Substitutions in a minibinder against a Spirosoma transcriptional regulator

The binder covered a mostly helical surface of a Spirosoma transcriptional regulator, where leucine, valine and isoleucine side chains lay among charged groups, beside an acidic loop.

Target sequence, possibly a single domain: MSYDPHDRFRAAVRQLCRLPDTASALDITQAFVEVRTEMHCLLDSVEDDDVVPYIPAGRLVEEICKTELVAYLEGDDSALWRLRNKVKQAAKLLP

Starting binder, 92 residues with three helices: MIKEEGLSKEEKELLKLLKEFVKLTAGFSFELFVYFRLFLKFLRKLRKKGLSEETEGEEIEESLEEIIEEMKELDKEIRKVEKKIRKAAKKI

Predicted structure:
Amino acid sequence: MSYDPHDRFRAAVRQLCRLPDTASALDITQAFVEVRTEMHCLLDSVEDDDVVPYIPAGRLVEEICKTELVAYLEGDDSALWRLRNKVKQAAKLLP
Amino acid sequence: MIKEEGLSKEEKELLKLLKEFVKLTAGFSFELFVYFRLFLKFLRKLRKKGLSEETEGEEIEESLEEIIEEMKELDKEIRKVEKKIRKAAKKI
Repeated sequence: MSYDPHDRFRAAVRQLCRLPDTASALDITQAFVEVRTEMHCLLDSVEDDDVVPYIPAGRLVEEICKTELVAYLEGDDSALWRLRNKVKQAAKLLP
Repeated sequence: MIKEEGLSKEEKELLKLLKEFVKLTAGFSFELFVYFRLFLKFLRKLRKKGLSEETEGEEIEESLEEIIEEMKELDKEIRKVEKKIRKAAKKI
């Protein structure tokens, strides 16, 4: 288990992205909630003077909560593919 | 909408928590939370150096502190739901 919040966030992203195509909607959405949880922990670990470079990643994770996750829970199955892609983007946006 | 038909008791609870999570996060903005904290820090520096109007500066800081506190409370509620989701998922 890693104590580095950056590694923990990246691990949560990998876990979500490695779920099989047969994974249930509930498995995928709870894995995404884990990604957001680890993003919060990561951002808690960064001092305010250093946090601005993290905003693009944090913004993208929050956007997913408001768009793709909502669409998915409302029955838009295509939203899961977009959600997984955006989570990968968020990990790449980390400084 | 995910249908509850065929879901176990544990899966129904997880779905309920995921819906609550979505509702709470709709009202939260991490980006604004960060910028409000940075702006408050900046305003406090100006007052410490004697570079701001005392009355108007205090009013702006007080309003900003209130907004930040409301956002902290919402953040706490979201974290509580995140913990419940983790626990509920383990039962499945």

All structures, and all gains, losses and ties, were computed rather than measured. Each mutant was made from and compared with the reference, meaning the best design up to that point.

1. For Phe30Ser/Tyr35Trp/Asp75Thr, predicted binding was greatly weakened relative to the starting reference. On binder helix 2, Phe30 had rested against target Leu43, Gly58 and Glu62, and Tyr35 against target Ile55; on helix 3, Asp75 had met target His40. The mutant could not be placed reliably. Losing the phenyl ring from a largely nonpolar site was one plausible cause.

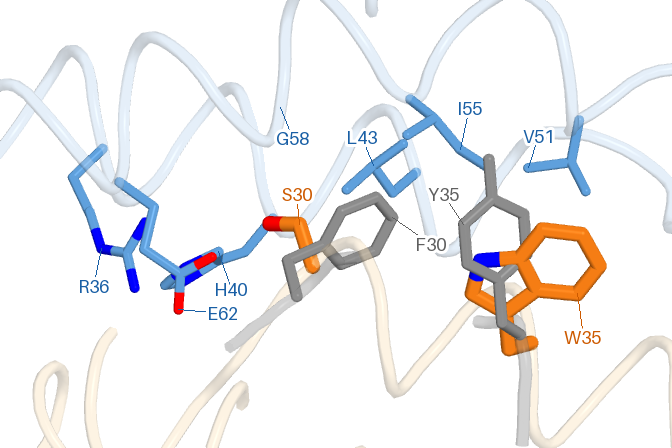
Phe30Ser and Tyr35Trp, with old side chains gray, new ones orange and target residues, including Leu43, Ile55 and Glu62, blue. Throughout, dashed lines are the polar contacts of just the one model drawn; the text counts only contacts that most of the models share.

2. The binder bearing Met1Ser/Phe21Trp/Phe28Thr was predicted to engage the target more tightly, and became the reference. On helix 1, Trp21 kept phenylalanine's contacts with target Val33, Arg36, Cys65 and Leu69, and its larger ring also reached Phe32. In the following loop, Thr28 retained a backbone hydrogen bond to target Lys66 and added a hydrogen bond to Glu62. Ser1 exchanged target Glu74 for Gly75 and Asp77. Fuller packing and the new hydroxyl at position 28 may both have helped.

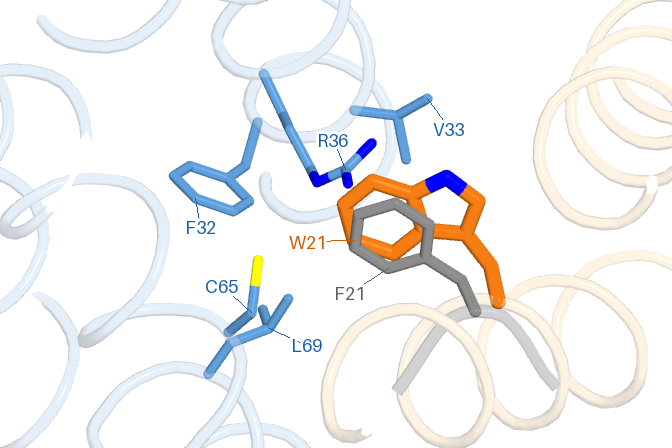
Phe21Trp with target Phe32, Val33, Arg36, Cys65 and Leu69.

3. Leu14Gln/Leu38Ser/Ile85Val was modelled as strongly affinity-reducing. Binder Leu14 had lain against target Leu26 and Gln30, and binder Leu38 against target Asp48, while Ile85 only grazed target Val33. No dependable complex emerged, so blaming the lost hydrophobic surface remained an inference.

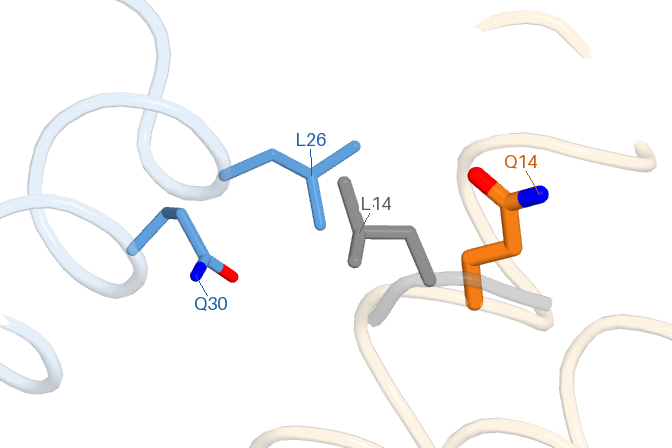
Leu14Gln with target Leu26 and Gln30.

4. Leu14Tyr/Glu31Asp/Arg86Lys performed far worse than the reference in the prediction. Tyr14 still met target Leu26 and Gln30 and hydrogen-bonded to their backbone, but nearby binder Leu15 and Leu18 lost target Leu26. The shorter Asp31 kept the salt bridge to target Arg59 while giving up Ile55, and Lys86 lost arginine's bridge to target Glu34. These losses apparently outweighed the added bonds.

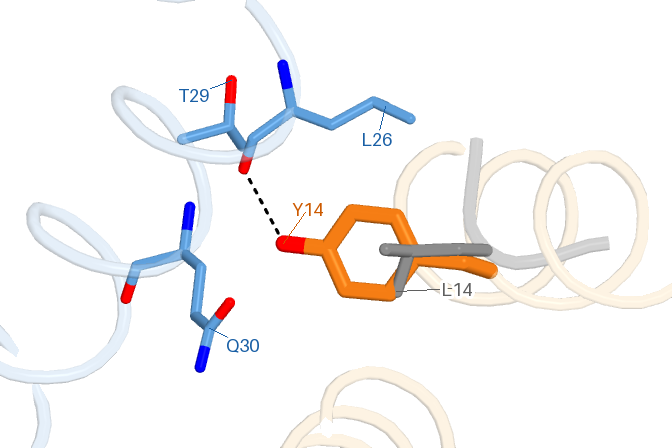
Leu14Tyr with target Leu26, Thr29 and Gln30.

5. With Ile78Pro/Arg79Ser/Arg86Gln, predicted binding moved sharply downward. Binder Arg79 and Arg86 had formed salt bridges with target Asp44 and Glu34, and Ile78 had brushed target Arg36. The mutant's position was uncertain, but it lacked both positive charges, and proline, having no backbone amide hydrogen, could have disrupted helix 3.

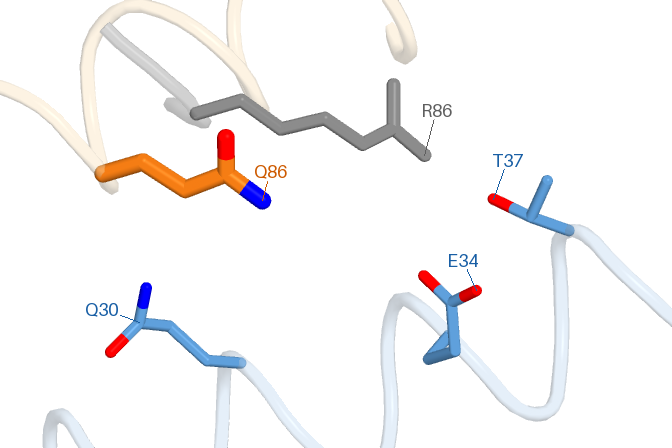
Arg86Gln with target Gln30, Glu34 and Thr37.

6. For Ser29Thr/Leu38Phe/Asp75Tyr, computed binding was greatly weakened. Binder Ser29 had made a backbone hydrogen bond to target Glu62, Leu38 had contacted target Asp48, and Asp75 had lightly touched target His40. All three side chains grew, so crowding was possible, but there was no trustworthy structure to show it.

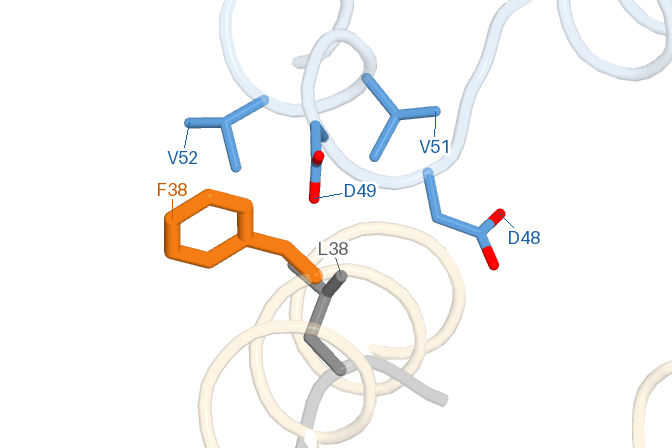
Leu38Phe with target Asp48, Asp49, Val51 and Val52.

7. The binder bearing Lys9Pro/Leu38Tyr/Glu82Tyr was predicted to engage more tightly, and all three substitutions passed into the reference. On helix 3, Tyr82 gave up glutamate's salt bridge to target Arg36, lay across Val33, Glu34 and Thr37, and hydrogen-bonded to Glu34. On helix 2, Tyr38 met target Asp49 and Val52, where leucine had met Asp48. A ring tipped with a hydroxyl plausibly suited both patches of mixed acidic and nonpolar residues. Position 9 made no lasting target contact before or after, and individual contributions were not separated.

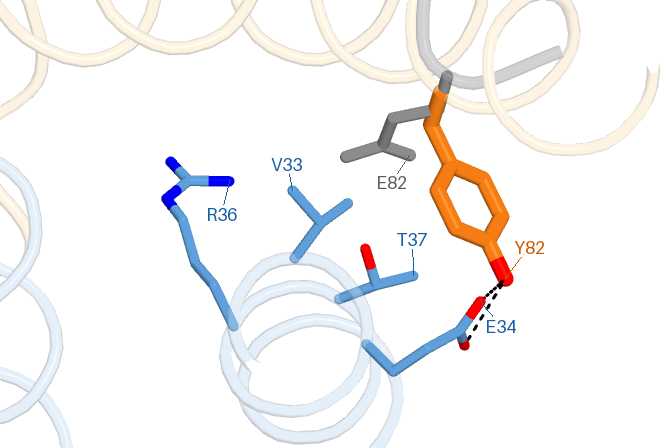
Glu82Tyr with target Val33, Glu34, Arg36 and Thr37.

8. Leu15Trp/Leu51Lys/Ser63Glu was predicted to be strongly affinity-reducing. Trp15 kept leucine's contact with target Leu26 and added Leu73, while binder Thr25 slipped off target Cys65. Binder positions 51 and 63 had no persistent target contact in either form. The contacts did little to explain so large a drop.

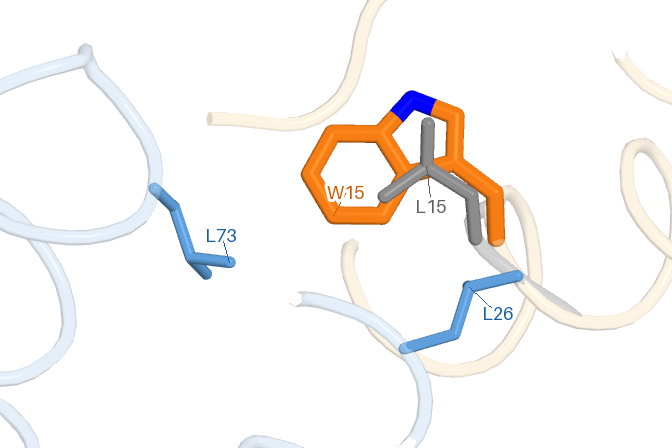
Leu15Trp with target Leu26 and Leu73.

9. Thr25Val/Met71Tyr/Asp75Gln was computed to perform far worse than the reference. Val25 met target Arg36 and Cys65 as threonine had. Tyr71 skimmed target Arg36 and His40, where methionine had no regular contact, and Gln75 traded a faint touch on target His40 for a hydrogen bond to Arg36. Binder Phe30 shifted away from target Met39 and Ile55 and lost its backbone hydrogen bond to Glu62, suggesting an indirect cost.

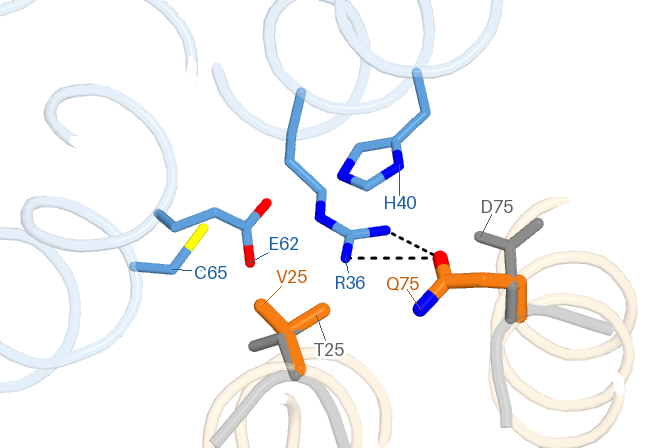
Thr25Val and Asp75Gln with target Arg36, His40, Glu62 and Cys65.

10. With Leu14Thr/Arg79Lys/Tyr82Ser, predicted binding showed no clear movement, and the reference was kept. Lys79 preserved the salt bridge to target Asp44. Thr14 only grazed target Leu26, and Ser82 lost tyrosine's hydrogen bond and most of its packing. Binder Leu18 and Trp21 gained target Leu73 and Leu69, respectively, perhaps compensating. Neither Leu14 nor Tyr82 appeared indispensable.

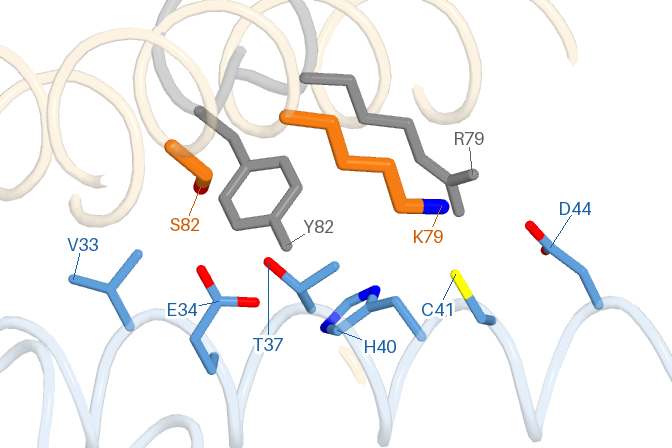
Tyr82Ser and Arg79Lys with target Val33, Glu34, Thr37 and Asp44.

11. For Ile2Pro/Trp21Phe/Phe30Arg, predicted binding was greatly weakened. Binder Ile2 had contacted target Ala25 and Leu73, Trp21 had reached target Phe32, and Phe30 had sat among target Met39, Leu43, Ile55 and Gly58. No reliable arrangement was found. Burying arginine's charge in that nonpolar site would probably have been costly, though the other substitutions may have contributed.

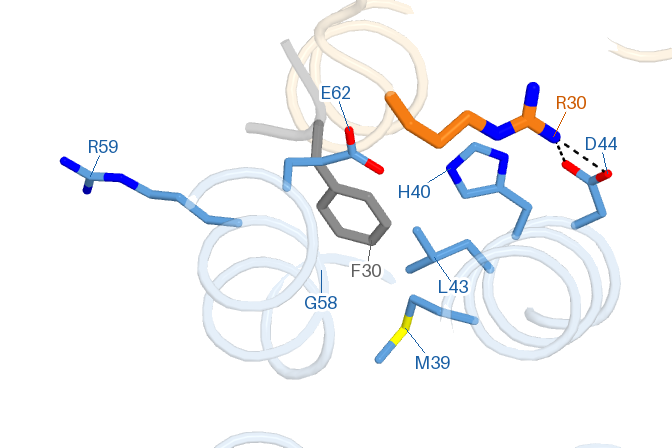
Phe30Arg with target Met39, Leu43, Gly58 and Glu62.

12. The binder bearing Phe30Leu/Tyr82Lys/Ala89Thr was expected to engage far less tightly than the reference. It lacked the rings that had covered target Leu43 and Val33, while Ala89 had hardly reached target Gln30. Its new contacts could not be established. Leucine may have been too small or the wrong shape to replace Phe30, but it was not tested alone.

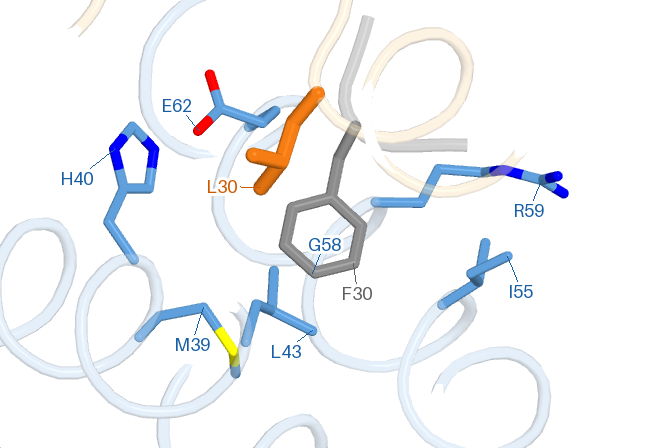
Phe30Leu with target Met39, Leu43, Ile55 and Gly58.

13. Thr28Phe/Phe30Met/Val34Ile was modelled as affinity-reducing. Phe28 leaned on target His40 and lost threonine's hydrogen bonds to Glu62 and Lys66. The flexible Met30 retained target Met39, Leu43 and Gly58 and spread to Arg36 and His40, but missed Ile55. Ile34 lost valine's contact with target Val52. Methionine's partial filling of the site may have limited the decline.

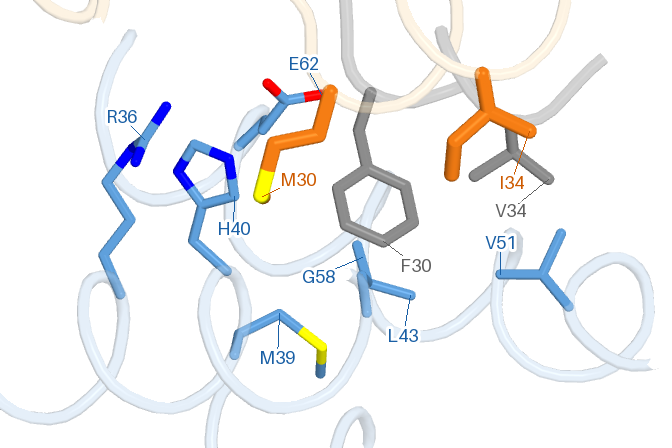
Phe30Met and Val34Ile with target Met39, His40, Leu43 and Val51.

14. Thr28Ser/Phe30Thr/Tyr82Asn performed far worse than the reference in the model. Ser28 kept the backbone bond to target Lys66 but lost the bond to Glu62. Thr30 hydrogen-bonded to target His40 and Glu62 while abandoning Met39, Leu43 and Ile55. Asn82 replaced tyrosine's contacts with a hydrogen bond to target Thr37. Polar bonds seemed a poor exchange for the nonpolar packing at position 30.

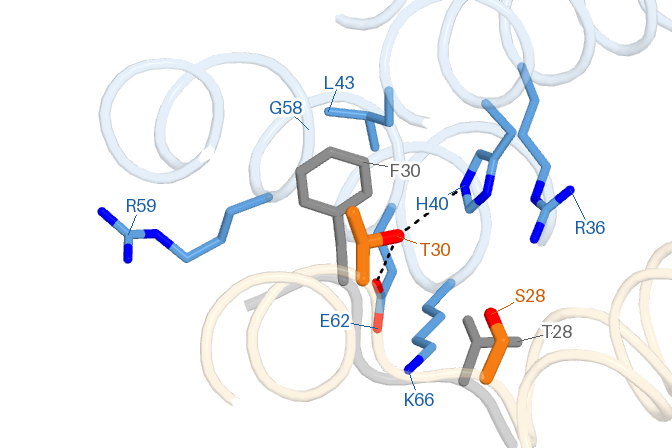
Phe30Thr and Thr28Ser with target His40, Leu43, Glu62 and Lys66.

15. With Glu11Arg/Ala26Leu/Ala89Val, predicted binding went steeply downward. Binder Glu11 had lain against target Leu26, and the alanines had just reached target Lys66 and Gln30. The complex was too uncertain to tell whether charge reversal or added bulk was responsible.

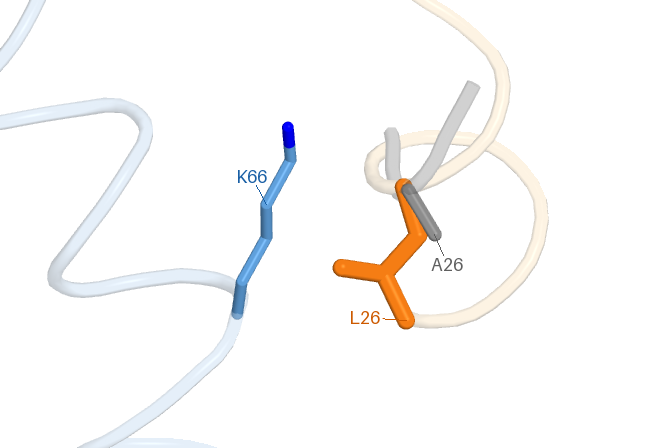
Ala26Leu with target Lys66.

16. Ile2Pro/Tyr35Phe/Tyr82Glu was computed to be strongly affinity-reducing. Pro2 left target Ala25 and Leu73, although binder Lys3 took over those contacts. Phe35 lost tyrosine's hold on target Val52 and Ile55, and binder Val34 also lost Val52. Glu82 regained its bridge to target Arg36 but let go of Glu34. Looser seating of helix 2 was one possible explanation.

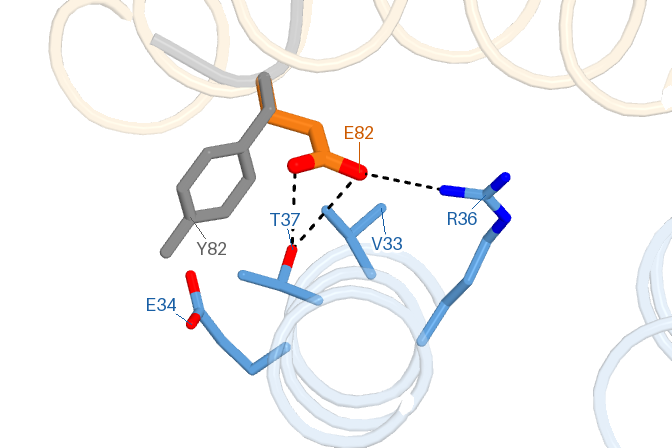
Tyr82Glu with target Val33, Glu34, Arg36 and Thr37.

The best design was mutant 7, carrying Met1Ser/Lys9Pro/Phe21Trp/Phe28Thr/Leu38Tyr/Glu82Tyr. It was predicted to bind far better than the start, with a confidently modelled interface.

Final sequence: SIKEEGLSPEEKELLKLLKEWVKLTAGTSFELFVYFRYFLKFLRKLRKKGLSEETEGEEIEESLEEIIEEMKELDKEIRKVYKKIRKAAKKI

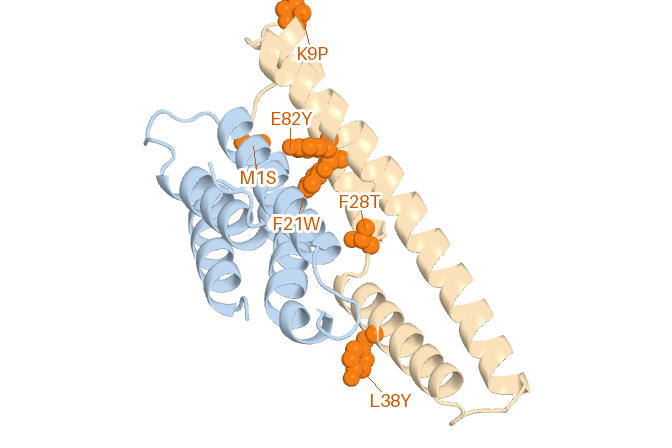
The final complex, with the target pale blue, the binder pale orange and side chains that differ from the start as orange spheres.

The predictions favored an interface built around two aromatic binder residues: Trp21 against target Phe32, Val33, Arg36 and Cys65, and Phe30 among target Met39, Leu43, Ile55 and Gly58. Helix 1 leucines covered target Leu26, binder Val34 and Tyr35 covered target Val52 and Ile55, and binder Thr28 offered a hydrogen bond to target Glu62. The target's acidic Asp44, Asp48 and Asp49 were matched by positive side chains at binder positions 79, 37 and 45. Tyrosine suited binder positions 38 and 82, although serine at 82 was tolerated in one combination.

The predictions disfavored every mutant that replaced Phe30, as well as those that put aromatic bulk at binder position 14 or 15, introduced proline at 2 or 78, or removed the helix 3 charges facing target acids. Because substitutions always came in groups, these preferences for single positions remained inferences.